# Mutational analysis of a nanobody against 7,8-dihydroneopterin aldolase

The surface covered by the nanobody was a largely helical face of 7,8-dihydroneopterin aldolase from Mucilaginibacter. It offered tyrosine, alanine and methionine side chains for packing, interspersed with acidic residues, an arginine and a loop histidine. All structures were modelled, and every effect on binding should be read as a prediction from those models, not a measurement.

Target sequence: MVKVALQGVKFFAYHGFYPEEQVLGNHFIIDVSVEFPQQHHYSDDEIAHTINYEQLYAMVDTEMCHTRKLLETVVQGIIDRVKVAYTFAEIIKVSITKQNPPLAGEVAASFIQITYHKPNDDLQ

Starting nanobody: QVQLVESGGGLVQVGGSLRLSCVVSGSISTFAAMGWYRQAPGKRREMVADIFFLGETEYAGSVKGRFTISRDNAKKTSYLQMNNVKPEDTGVYYCRLRPFGDYWGQGTQVTVSS

Structure prediction before any mutation:
Amino acid sequence: MVKVALQGVKFFAYHGFYPEEQVLGNHFIIDVSVEFPQQHHYSDDEIAHTINYEQLYAMVDTEMCHTRKLLETVVQGIIDRVKVAYTFAEIIKVSITKQNPPLAGEVAASFIQITYHKPNDDLQ
Amino acid sequence: QVQLVESGGGLVQVGGSLRLSCVVSGSISTFAAMGWYRQAPGKRREMVADIFFLGETEYAGSVKGRFTISRDNAKKTSYLQMNNVKPEDTGVYYCRLRPFGDYWGQGTQVTVSS
């Protein structure tokens, strides 16, 4: 299994359930990882089977530009884009960390993660 | 060197149409988003429209239904079609390229006469 990830991707964005959140904005951290089987091994130093970091970053950036009420919607949107672009992916993990969420108590961050597992056809 | 050059600005009467173009020169990521922003006298620069690398678009509420952004990746060009223009649309229009770098054009003046 090969794992490719973007870790600690920082954004200032306007996601939030309450209207004042969508005006003031907040700081977010995105982590995304994709796991897939190695197709084959070449000793000729050619690796054309990996995930493009720029494309992955662009997918994250695009979703962070579409203001949402629910952070789950943001995370699911990123997962859905990665699924379509990299159909060979077996595991996709996306998390969003919201700093200083508007809660009654002192909370440093809130956290949402969704994990996609490719359906296993071998159970037939 | 990445450079952005706007064209197509000028004087347009209320209710009229104008088409802005932005040509990008230099080496840029194929995954970059292209955008249009504007600044009226005495106001902050505001987003007008964005087009993302897969063709998805976003518009400011004040221009939705009247303006259309498009892109030609082969020509490295974005277009802003401005229809049914209003006096509030007067300002300097800037193209933007992001997030692989953050590049701006010098701007093109759009003036809506009543």

Numbering is sequential along each chain, not by an antibody scheme, and residues belong to the binder unless assigned to the target.

In CDR1 of the starting design, S29 hydrogen-bonded to target E54, and F31 lay against target N52, E54 and Q55. In CDR2, F52 covered target T62 and C65, F53 met target Q55 and A58, E56 formed a salt bridge with target R81, and E58 hydrogen-bonded to target H66. In CDR3, R98 paired with target D61, P99 touched target Y57 and D61, and F100 rested on target E54, Y57 and A58. Each variant was built from, and compared with, the best design so far, termed the working design.

## F to I at position 31, F to Y at 53 and P to L at 99

Together, I31, Y53 and L99 were predicted to be strongly deleterious. The variant could not be placed reliably on the target, so no contacts were available to apportion the loss.

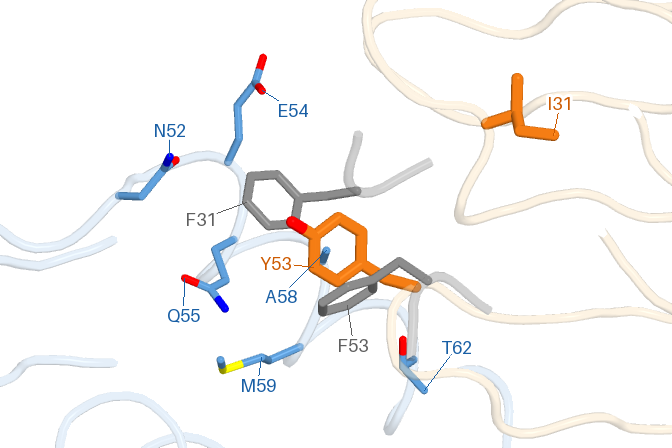
F to Y at position 53 and F to I at 31, overlaid on the earlier pose near target E54, Q55 and A58, with old side chains gray, new ones orange and target residues blue. In every panel, a dashed line is a polar contact in that particular model; the text goes by what most predictions agree on, which may be fewer bonds.

## F to Y at position 53, P to L at 99 and D to E at 102

With Y53, L99 and E102, predicted binding was greatly improved, and this variant became the working design. Y53 lay against target A58 and M59 and hydrogen-bonded to target R81, which a phenylalanine side chain cannot do. L99 contacted target E54 and Y57, while F100 left target A58 and reached target L6 and Y53. Neither residue at position 102 made a stable contact. Since the previous variant shared Y53 and L99, I31 had probably caused its loss.

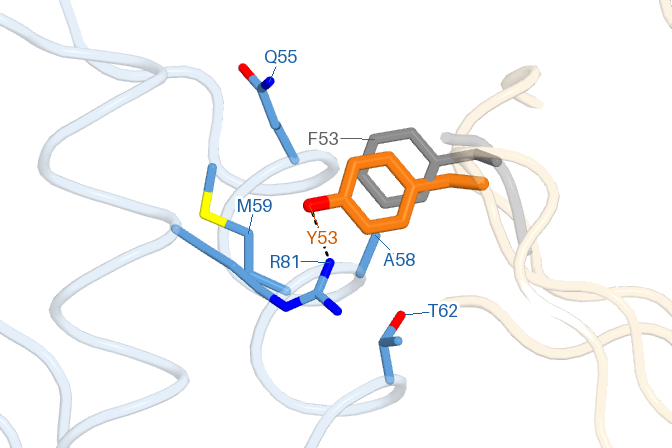
F to Y at position 53, beside target A58, M59 and R81.

## Y to F at position 53

Reverting to F53 was expected to give a much weaker binder. The ring still met target A58 and M59, but the bond to target R81 disappeared, suggesting that the hydroxyl mattered here.

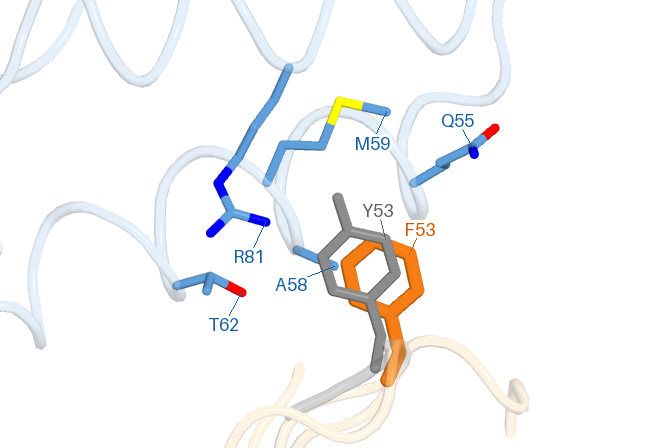
Y to F at position 53, near target A58, M59 and R81.

## L to P at position 99

Restoring P99 sharply reduced predicted binding. Proline touched target D61 in place of E54, Y53 lost target M59 and R81, and F100 traded target L6 for A58. Leucine may therefore have helped to position other side chains.

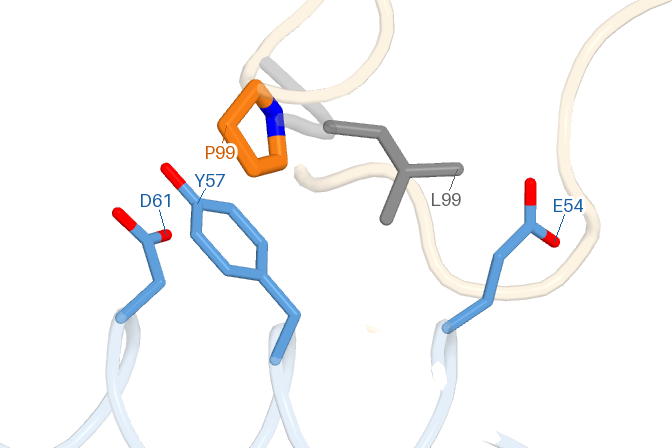
L to P at position 99, with target E54, Y57 and D61.

## F to H at position 52, Y to W at 53 and F to M at 100

The combination of H52, W53 and M100 was predicted to be highly deleterious. Three aromatic residues at the interface changed at once and no dependable pose emerged, leaving their separate effects unresolved.

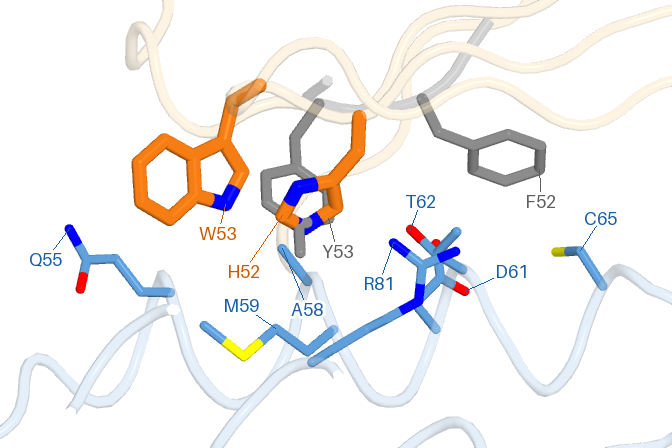
Y to W at position 53 and F to H at 52, near target M59, T62, C65 and R81.

## F to S at position 31, L to Y at 99 and F to Y at 100

A variant carrying S31, Y99 and Y100 was expected to be a far weaker binder. Its placement was uncertain. All three replaced residues had contacted target E54, so losing one ring or adding bulk nearby could have disturbed that patch.

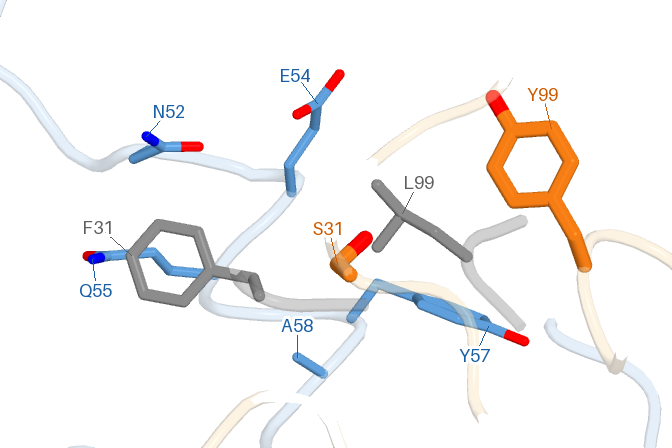
F to S at position 31 and L to Y at 99, around target E54, Q55 and Y57.

## G to T at position 101

Predicted binding was reduced by T101. Glycine had only grazed target Y57, and threonine made no lasting contact. F52 gained target D61 and the L99 backbone bonded to target Y57, but Y53 lost its bond to target R81 and F100 lost target L6. The branched residue may have acted indirectly, by reshaping CDR3.

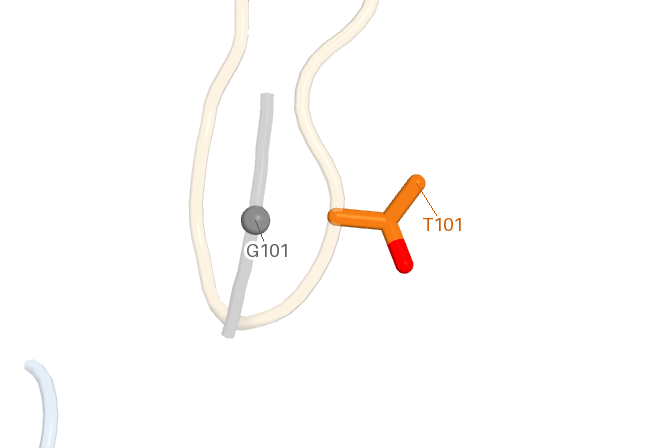
G to T at position 101, with no target residue close enough to draw.

## S to D at position 29, Y to W at 53 and E to D at 58

Introducing D29, W53 and D58 was predicted to be severely deleterious. Each replaced residue had made a hydrogen bond, to target E54, R81 and H66 respectively, but without a credible pose the fate of those bonds was unknown.

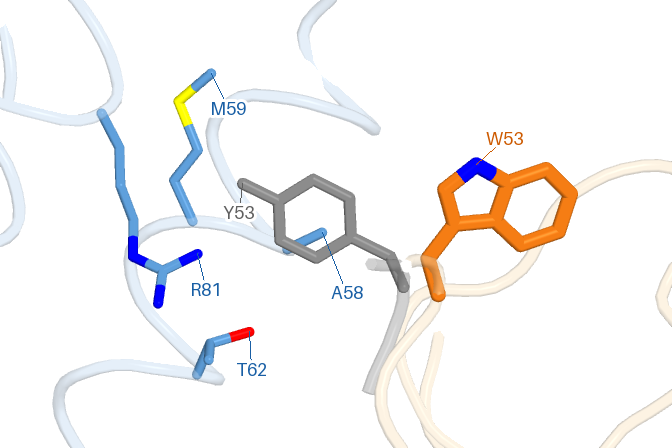
Y to W at position 53, overlaid on the earlier pose near target M59 and R81.

## S to D at position 29

D29 alone greatly reduced predicted binding. Again no reliable pose was found. Serine had hydrogen-bonded to target E54, whereas aspartate would probably repel that carboxylate. This mutation could have sufficed to explain the preceding result.

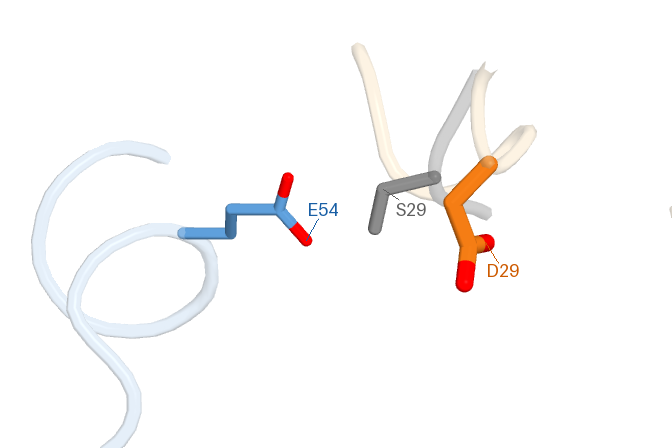
S to D at position 29, overlaid on the earlier pose beside target E54.

## M to A at position 34, L to S at 99 and F to L at 100

A much weaker binder was expected from A34, S99 and L100 together. The model settled on no clear arrangement. Smaller CDR3 side chains may have covered target E54 and Y57 poorly, although M34, which made no stable target contact, might have supported the fold.

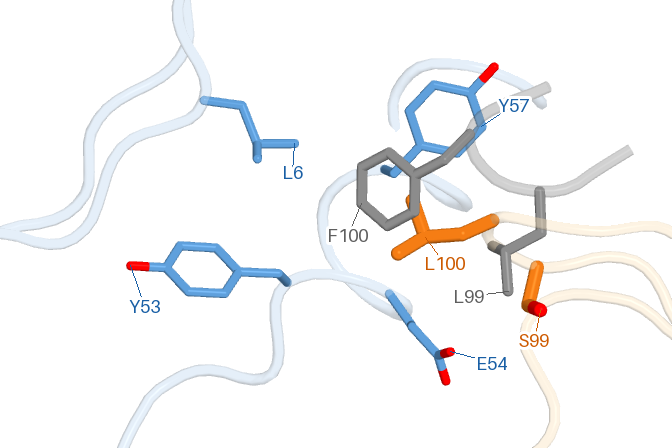
F to L at position 100 and L to S at 99, with target L6, Y53, E54 and Y57.

## E to R at position 58

R58 was predicted to be beneficial and was carried into the working design. Glutamate had engaged target H66, whereas arginine lay against target C65 and hydrogen-bonded to its backbone, a role suited to a long hydrogen-bond donor. F52 also gained target D61 and H66, and the T57 backbone bonded to target H66, suggesting a closer fit of CDR2.

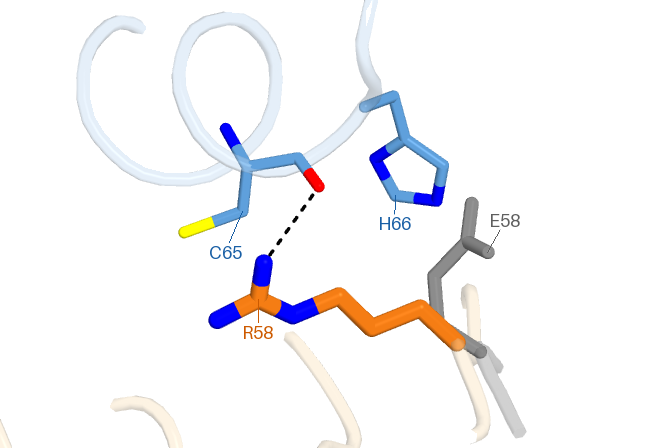
E to R at position 58, beside target C65 and H66.

## Y to F at position 53, alongside R58

In the new working design, F53 reduced predicted binding. Packing against target A58 and M59 persisted without the bond to target R81, and both F52 and T57 lost target H66. The hydroxyl again appeared useful, although the penalty was smaller than before.

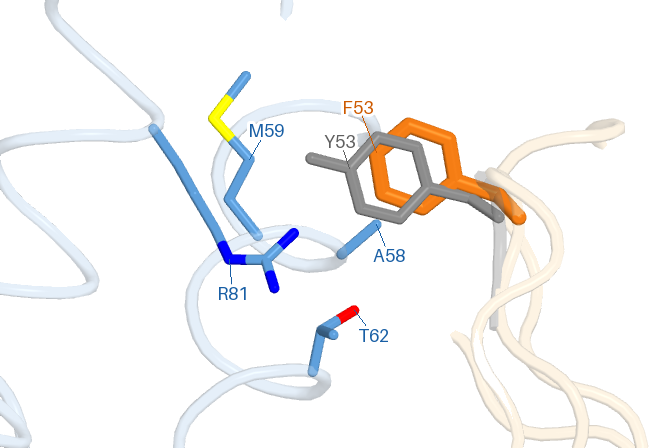
Y to F at position 53, with target A58, M59, T62 and R81.

## E to D at position 56

Shortening E56 to aspartate was predicted to be strongly deleterious. Glutamate had touched target T62 and paired with target R81; aspartate instead hydrogen-bonded to target H66. Y53 also lost target R81, and F52 and T57 lost target H66. Glutamate's extra reach apparently helped to organize CDR2 in this background.

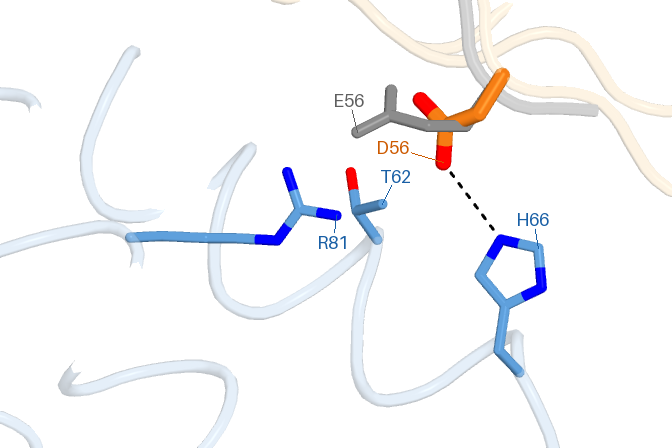
E to D at position 56, among target T62, H66 and R81.

## F to H at position 31, Y to R at 53 and R to F at 58

Predicted binding was far lower with H31, R53 and F58. No trustworthy pose was obtained. R53 might have repelled target R81, and the F58 side chain could not hydrogen-bond to target C65, but neither effect was isolated.

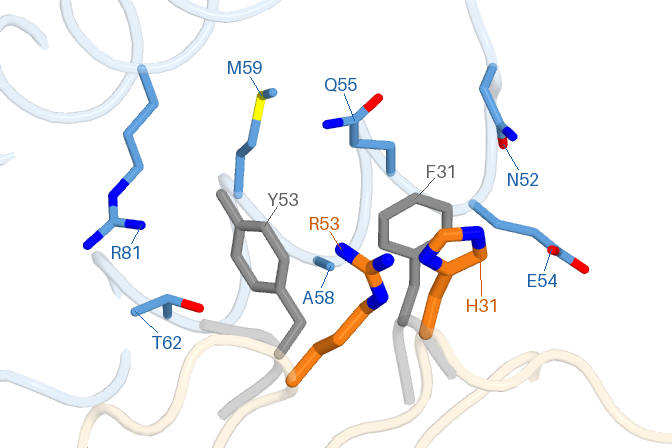
Y to R at position 53 and F to H at 31, overlaid on the earlier pose near target E54, Q55 and R81.

## L to P at position 99, alongside R58

Returning to P99 was expected to yield a weaker binder. Proline again exchanged target E54 for D61. F31 gained target N52 and F100 gained target A58, but F52 lost target D61 and H66, and Y53 lost target M59. As before, the effect seemed to spread into CDR2.

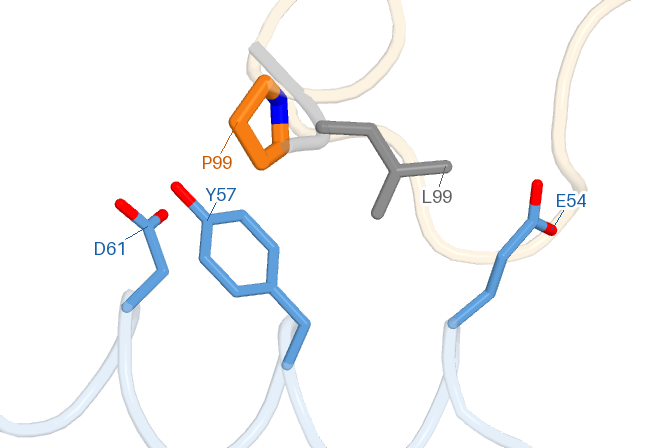
L to P at position 99, near target E54, Y57 and D61.

## Y to F at position 53, E to D at 56 and L to P at 99

Combining F53, D56 and P99 left predicted binding essentially unchanged, and the working design was retained. Each mutation alone had been unfavorable, so their effects were not additive. F53 contacted target Q55, A58 and M59, and P99 met target Y57 and D61. D56 now kept the salt bridge to target R81 while bonding to target H66. A shifted pose may have accommodated the shorter acid, though the contacts did not fully explain the compensation.

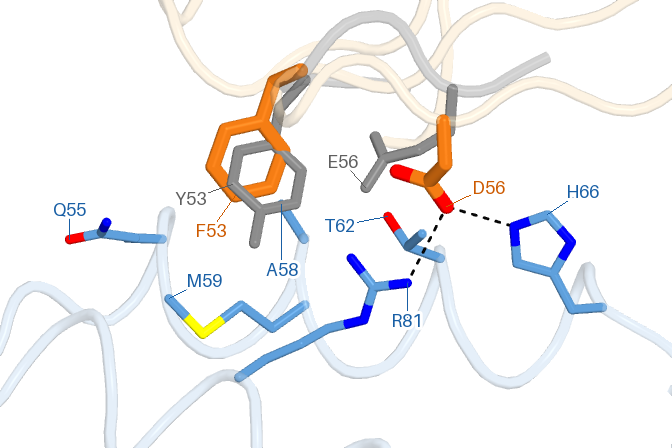
Y to F at position 53 and E to D at 56, with target Q55, M59, H66 and R81.

## F to H at position 31

H31 was predicted to be highly deleterious. Histidine kept the contacts with target E54 and Q55, while F52 lost target D61 and T57 lost its bond to target H66. These modest changes did not readily explain so large an effect, although the smaller, more polar ring may have packed less well.

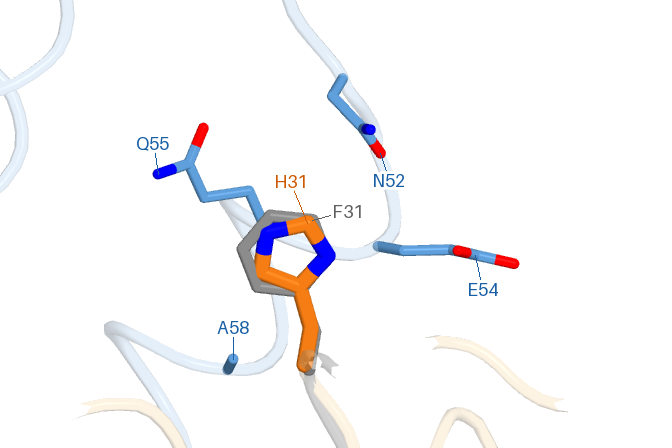
F to H at position 31, beside target N52, E54 and Q55.

## The final design and what the target favored

The best design carried F to Y at position 53, E to R at 58, P to L at 99 and D to E at 102, the last never tested alone. It was expected to be a much stronger binder than the starting nanobody, and its interface was modelled with moderate confidence.

Final nanobody: QVQLVESGGGLVQVGGSLRLSCVVSGSISTFAAMGWYRQAPGKRREMVADIFYLGETRYAGSVKGRFTISRDNAKKTSYLQMNNVKPEDTGVYYCRLRLFGEYWGQGTQVTVSS

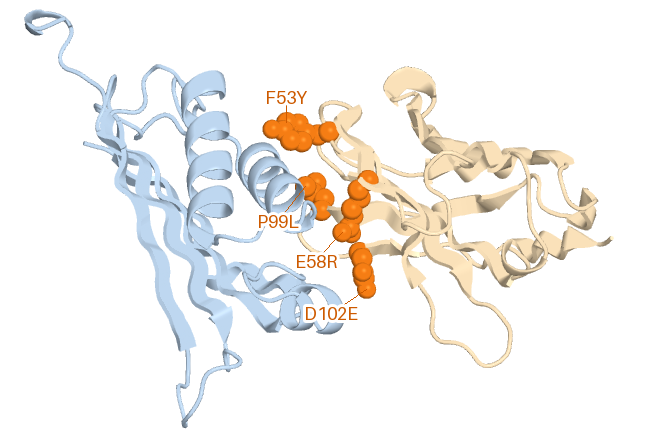
The final complex, with the target pale blue, the binder pale orange and side chains differing from the start as orange spheres.

Around target E54 and Y57, the predictions favored a small, neutral hydrogen-bonding residue at position 29 and hydrophobic packing from F31, L99 and F100. R98 supplied a positive partner for target D61, although it was never varied. In CDR2, they favored Y53 and the long acid E56 facing target R81, and R58 donating a hydrogen bond to the backbone of target C65. The aromatic F52 spanned target D61, T62, C65 and H66, but like F100 it was replaced only in combinations.

The predictions argued against aspartate at position 29, histidine at 31 and threonine in place of G101. F53, D56 and P99 were each unfavorable alone yet neutral together, so the preferences at those positions depended on one another and were best judged in combination.